Engineer: A histidine from one of the enzyme's signature catalytic motifs marks this site on a bacterial RNA 2',3'-cyclic phosphodiesterase. The binder is a helical minibinder of 65 residues.

The target sequence: MRTFIAIDLSPEIKDNLVTLVNRLKPLGRNVKWVTKENYHLTLKFLGEISESEVAEVKNTLAEIASRHHSFNLLLKGAGSFPPGSSRMRIVWAGITGEDELLSLEKEIETGLEKKGFPKEDRPFSPHLTIGRVKMPEKQEKLASELIKNNQLELGSMVVRELTFFQSILHPQGPEYRVISRHLLS

The starting binder: MNEALRQFLDQLEKAPNDPERFDAFEDTAGPILRALLKDEGLSEEERQYVRAMAKFYFGIDFEEQ

The two are predicted to dock like this:
Amino acid sequence: MRTFIAIDLSPEIKDNLVTLVNRLKPLGRNVKWVTKENYHLTLKFLGEISESEVAEVKNTLAEIASRHHSFNLLLKGAGSFPPGSSRMRIVWAGITGEDELLSLEKEIETGLEKKGFPKEDRPFSPHLTIGRVKMPEKQEKLASELIKNNQLELGSMVVRELTFFQSILHPQGPEYRVISRHLLS
Amino acid sequence: MNEALRQFLDQLEKAPNDPERFDAFEDTAGPILRALLKDEGLSEEERQYVRAMAKFYFGIDFEEQ
Repeated sequence: MRTFIAIDLSPEIKDNLVTLVNRLKPLGRNVKWVTKENYHLTLKFLGEISESEVAEVKNTLAEIASRHHSFNLLLKGAGSFPPGSSRMRIVWAGITGEDELLSLEKEIETGLEKKGFPKEDRPFSPHLTIGRVKMPEKQEKLASELIKNNQLELGSMVVRELTFFQSILHPQGPEYRVISRHLLS
Repeated sequence: MNEALRQFLDQLEKAPNDPERFDAFEDTAGPILRALLKDEGLSEEERQYVRAMAKFYFGIDFEEQ
């Protein structure tokens, strides 16, 4: 099954993201906006793994979660990758105050490496995908609005758990199913 | 599942979280999807899946064969 490890966002944060997305929707063209139920902050993508590997990941996440305190997560700002109007491909919401998040991500990478799951070569750069541009075209109104909102406060939440997700890529969009949840200390 | 299709799906899911990987992937996604549709190892079910994915994720409408 295809899998990843993430922080599921609080309902209040998801509502704030929906409010932002509703303001952005009329300004963009050919953008598939992430639906409310699919908002999450990915910590590690595992891809296709076996049933025995699923069990190993669950045990490793439970161990890591037992040692990591709950912490605050702050969402702030909107932007795009690449930035600007002519090549925009991803619309994102920003994460700040991320020291404990970076620590947790590092523990997951290290803990799973000891179990034979490869580490990611690239640095973790936390951000939330809220939209995907299907076809490249000029997005001048959307880009301008993202700049106006690059410091927008989107709220805070307490991260109380890790979520282990199955990903099912339907032709009509992704579906994410919870495999397990692991309470932090 | 066809191995090339599996690798494409891994990139599709991973790329949004890595800006450099996403940029390179998006420039090559159309050509990769077209090559997948010509792969004789793809089942008819997998071909229909690739066409639907191309339309939904990239706005590419491939002609059926």

Analyst: All the structures and binding effects here are predicted by computation, and none is measured. The starting design has no reliable placement on the target.

Engineer: What does P16L do in the binder's first helix?

Analyst: It is predicted to bind better and becomes the working design. Leu16 rests against target Arg132 and hydrogen-bonds to it through the backbone. Replacing proline may relax the helix into that arrangement, though there are no dependable earlier contacts to compare.

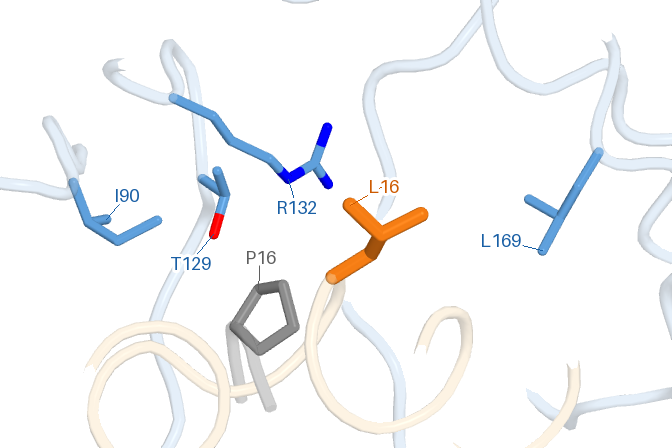
P16L, with the old side chain gray, the new one orange, and target Ile90, Thr129, Arg132 and Leu169 blue. In every panel, a dashed line is a polar contact in that particular model; the description keeps to bonds found in a majority of the models.

Engineer: And E26K, a charge reversal in the second helix?

Analyst: Predicted affinity is about the same, so Glu26 stays. Lysine gives up the salt bridge to target Arg89 but hydrogen-bonds to the target backbone at Val133 and Lys134, plausibly an even trade.

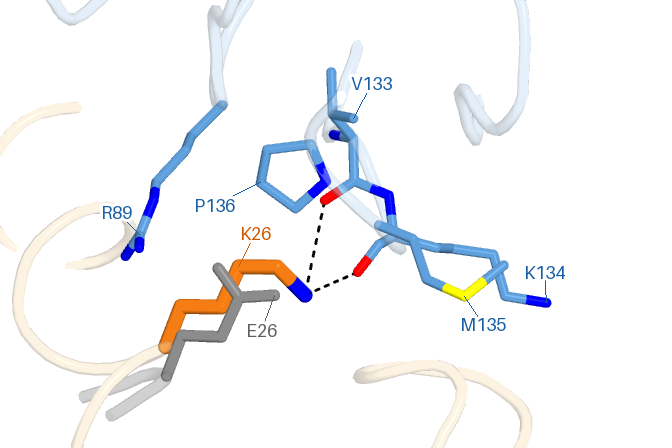
E26K near target Arg89, Val133, Lys134 and Pro136.

Engineer: How about K14R with N17G, both in the first helix?

Analyst: The predicted effect is positive, and both carry forward. Arg14 keeps lysine's packing on target Phe45 and its salt bridge to Glu120. Gly17 loses asparagine's hydrogen bonds to target His40 and Thr42, while binder Glu13 gains contact with target Phe4, and binder Asp23 with target Pro82. The binder may seat better, but neither mutation can be credited alone.

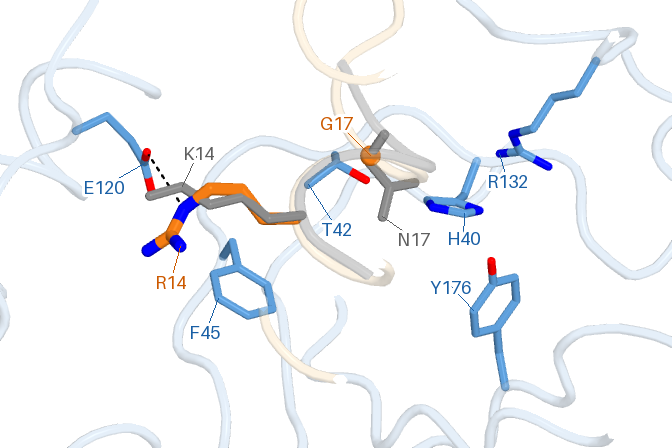
K14R and N17G with target His40, Thr42, Phe45 and Glu120.

Engineer: What happens with P19W in the second helix?

Analyst: It is predicted to bind far worse and is dropped. Tryptophan keeps proline's contacts with target Phe81, Ile90 and His127, adding Trp92 and a backbone hydrogen bond to His127. Elsewhere, binder Glu13 leaves target Phe4. These contacts hardly explain so large a loss; perhaps the rigid ring is too bulky here.

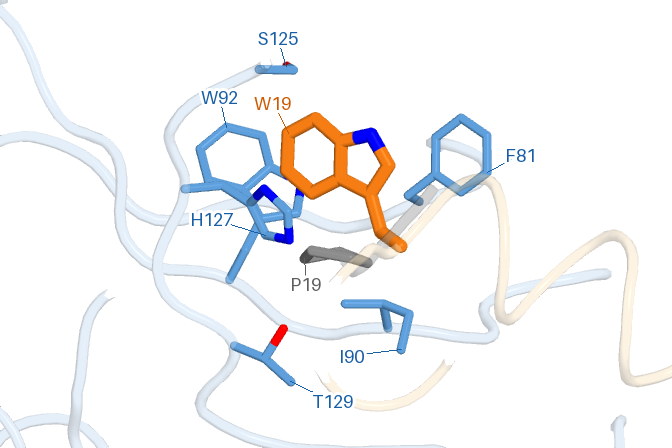
P19W among target Phe81, Ile90, Trp92 and His127.

Engineer: Take R6K, F22L and F56L, one in each helix.

Analyst: Predicted affinity is lower, so none is kept. Lys6 loses arginine's contact with target Glu48, Leu22 still meets target Ile90 and Arg132, and Leu56 no longer reaches target Lys32 or Gly173. Binder Leu16 also loses its hydrogen bond, and Glu26 its salt bridge. The smaller side chains may fill the interface less well, but the blame cannot be divided.

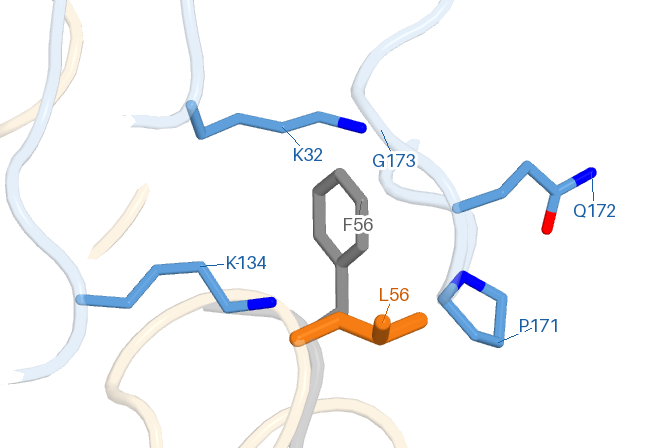
F56L beside target Lys32, Pro171, Gln172 and Gly173.

Engineer: What about D23P together with E26K in the second helix?

Analyst: The predicted effect is neutral, and the working design stands. Both salt bridges to target Arg89 disappear. Pro23 keeps the backbone hydrogen bond to that arginine and touches target Ile90, while Lys26 bonds to the backbone of target Lys134. New hydrogen bonds from binder Glu20 and Tyr57 may also help compensate.

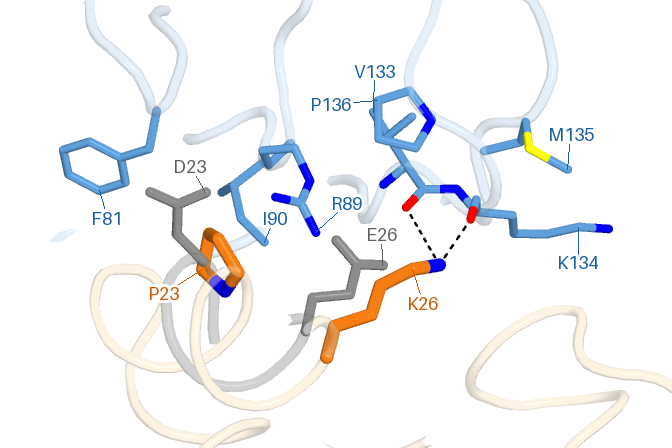
D23P and E26K with target Phe81, Arg89, Ile90 and Lys134.

Engineer: And F22W in the second helix, with A52G in the third?

Analyst: This variant is predicted to stabilize the complex and becomes the working design. Trp22 lies against target Ile90 and Arg132, as phenylalanine does. Gly52 largely withdraws from target Pro171, which binder Met53 now contacts. A broader ring may cover the arginine better, or glycine may let the third helix settle; the pair leaves that open.

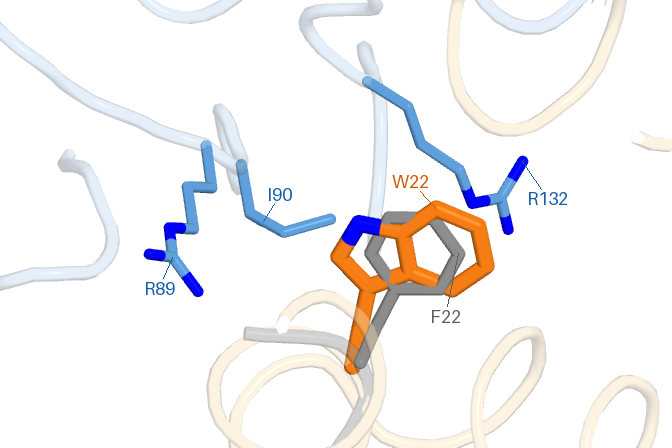
F22W next to target Arg89, Ile90 and Arg132.

Engineer: What comes of D23V with M53L and F56W?

Analyst: They are predicted to bind better, and all three are kept. In the third helix, Trp56 retains phenylalanine's contacts with target Lys32 and Pro171 through Gly173, extends to Pro174, and hydrogen-bonds to the Gln172 backbone. Leu53 only grazes target Leu169 and Pro171, where methionine packs. Val23 loses the salt bridge to target Arg89 but keeps the backbone hydrogen bond. Tryptophan's broad face and ring NH seem suited to this proline-rich loop, though its contribution isn't isolated.

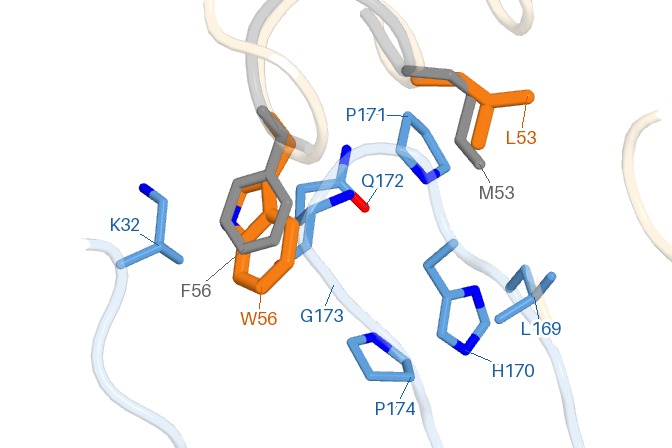
F56W and M53L with target Lys32 and Leu169 through Pro174.

Engineer: Suppose A24E, in the second helix, comes with W56Y.

Analyst: Predicted affinity hardly moves, and neither is adopted. Glu24 forms a salt bridge to target Arg122, where alanine has no lasting contact. Tyr56 loses target Pro174 and the Gln172 hydrogen bond, while binder Val23 and Asp27 lose polar links to target Arg89. Gains and losses may cancel.

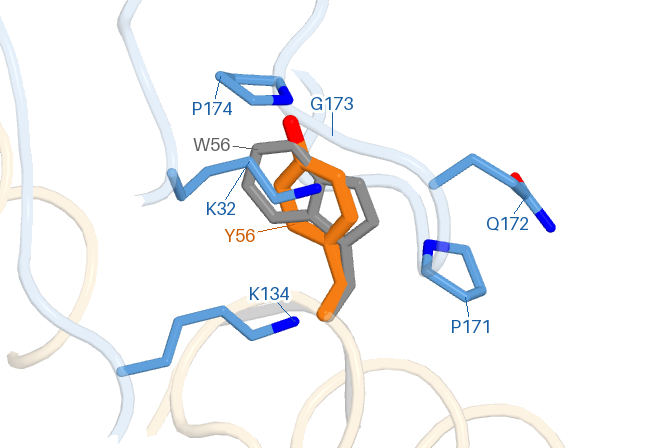
W56Y near target Lys32, Lys134 and Pro171 through Pro174.

Engineer: How does P19M fare?

Analyst: It is predicted to bind about as well, so proline stays. Methionine adds target Ile90 and Trp92 to the existing Phe81 and His127 contacts, plus a backbone hydrogen bond to His127. Tryptophan has those same partners, which suggests that a flexible chain fits where a large ring struggles, and that extra contacts need not help.

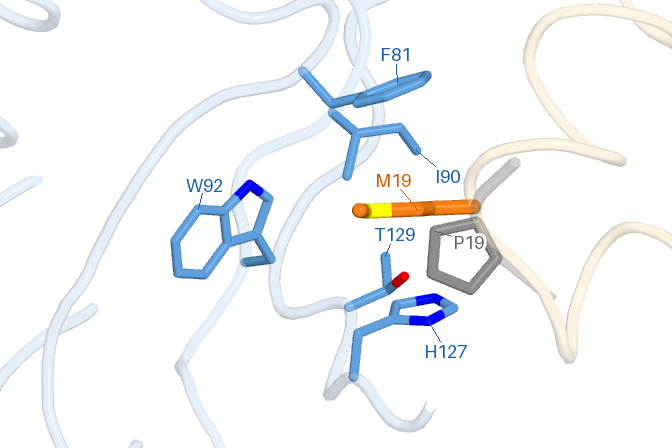
P19M among target Phe81, Ile90, Trp92 and His127.

Engineer: What about L9Q and D10Q in the first helix, plus W56Y?

Analyst: The predicted effect is negative, and the variant is set aside. Gln9 keeps leucine's packing and hydrogen-bonds to target Arg2. Gln10 loses aspartate's salt bridge to Arg2 and its contact with target Phe45, while Tyr56 again gives up target Pro174 and the Gln172 bond. New salt bridges from binder Arg6 and Glu13 apparently fall short of compensating.

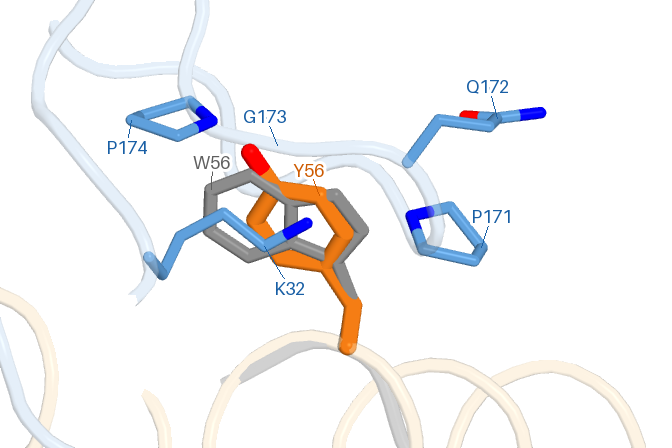
W56Y with target Lys32 and Pro171 through Pro174.

Engineer: And L9Q alone?

Analyst: Predicted affinity is essentially unchanged, so Leu9 remains. Glutamine still lies against target Arg2 and Leu169 and adds the Arg2 hydrogen bond, while binder Val23 loses its bond to target Arg89. By inference, the previous loss involves D10Q, W56Y or the combination.

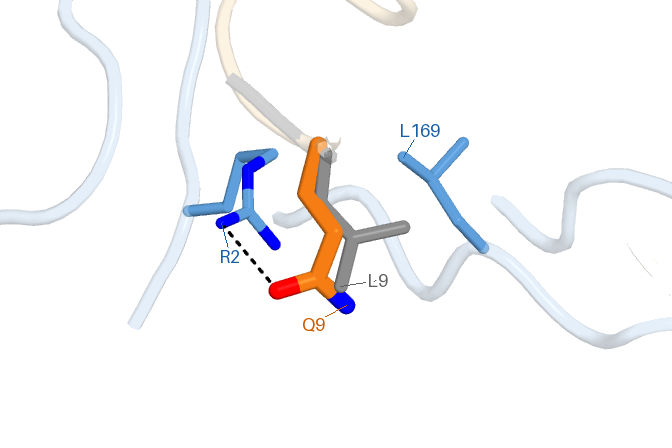
L9Q beside target Arg2 and Leu169.

Engineer: What do V23I, E26K and Y49M do together?

Analyst: They are predicted to destabilize the complex greatly, and none carries forward. Ile23 keeps valine's contacts and adds target Ile90. Lys26 again trades the target's Arg89 for the Lys134 backbone. In the third helix, Met49 lacks tyrosine's hydrogen bond to the backbone of target Leu169 and scarcely reaches Pro171. Since E26K is tolerated in earlier designs, Y49M is a reasonable suspect, but binder Glu20 also leaves target Phe81, and V23I could contribute.

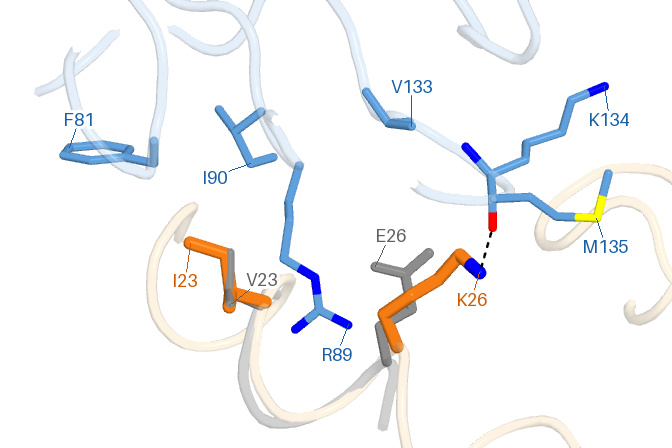
V23I and E26K with target Phe81, Arg89, Ile90 and Lys134.

Engineer: How about L16Y, G52W and W56N?

Analyst: Predicted affinity is far lower, so the working design holds. Tyr16 still contacts target Arg132, though leucine's backbone hydrogen bond gives way to a side-chain one. Trp52 takes over target Gln172 through Pro174, Asn56 merely brushes target Lys32 and Lys134, and the whole binder shifts. Moving the tryptophan one helical turn may pull the binder out of register, although the mutations aren't separated.

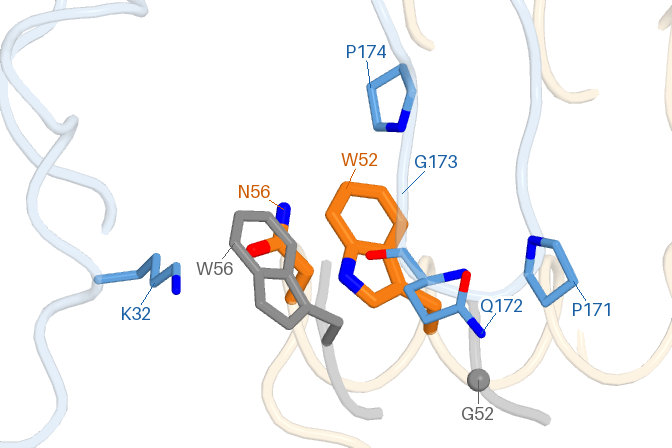
W56N and G52W near target Lys32 and Pro171 through Pro174.

Engineer: What if L9Q and P19M are combined?

Analyst: The pair is predicted to bind neither better nor worse and is not kept. Gln9 adds its hydrogen bond to target Arg2, and Met19 again reaches beyond proline to target Ile90 and Trp92. Each is neutral alone, and they show no sign of cooperating.

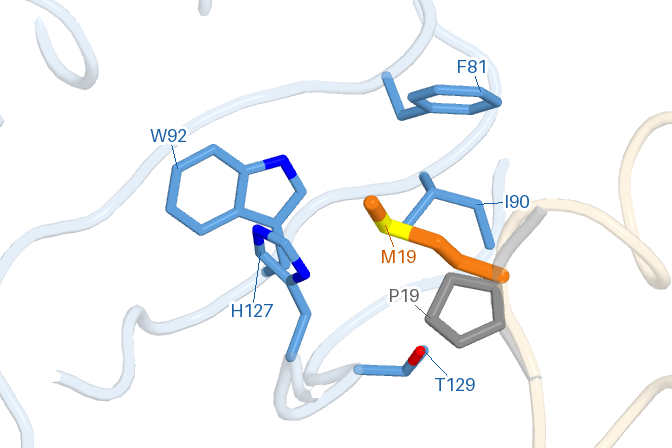
P19M with target Phe81, Ile90, Trp92, His127 and Thr129.

Engineer: And E13L in the first helix with Y57A in the third?

Analyst: That variant is predicted to bind worse and is discarded. Leu13 retains most of glutamate's packing but loses target Phe4 and the hydrogen bond to Ser167. Ala57 loses tyrosine's packing on target Gly173 and Pro174 and its hydrogen bonds to Lys134, His170 and Gly173. Both mutations remove polar anchors, so either could be responsible.

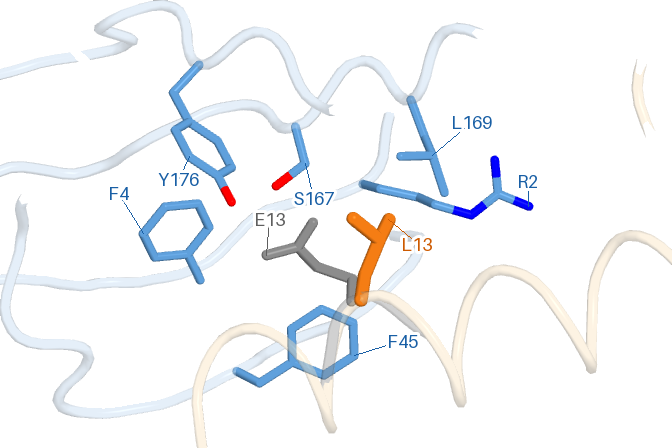
E13L among target Arg2, Phe4, Phe45, Ser167 and Leu169.

Engineer: Which design comes out best overall?

Analyst: The one carrying K14R, P16L, N17G, F22W, D23V, A52G, M53L and F56W. It is predicted to bind far better than the start, with a confidently modelled interface.

Its sequence: MNEALRQFLDQLERALGDPERWVAFEDTAGPILRALLKDEGLSEEERQYVRGLAKWYFGIDFEEQ

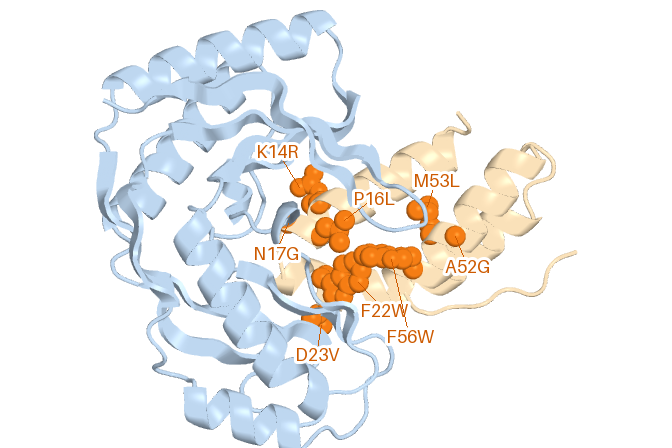
The final complex, with the target pale blue, the binder pale orange, and side chains that differ from the start as orange spheres.

Engineer: So what does this target want from a binder?

Analyst: In the first helix, the predictions favor leucine over proline at position 16, against target Arg132, the only gain traced to a single mutation. They also favor a design with polar partners along that helix: binder Asp10 for target Arg2, Glu13 for target Ser167, and Arg14 for target Glu120. Position 9 accepts leucine or glutamine.

In the second helix, the favored design places Trp22 on target Ile90 and Arg132, with compact proline or flexible methionine at position 19. Binder Asp18 and Glu20 pair with target Arg122, and binder Arg21 with target Glu120 and Asp121. Binder Glu26 and Asp27 meet target Arg89, although the salt bridges from positions 23 and 26 appear replaceable.

In the third helix, the predictions favor aromatics that can also hydrogen-bond, with Tyr49, Trp56 and Tyr57 holding the target backbone between Leu169 and Pro174. That evidence comes from combined mutations. They argue against stripping those rings, moving the tryptophan from 56 to 52, or placing one at 19, however promising its added contacts look.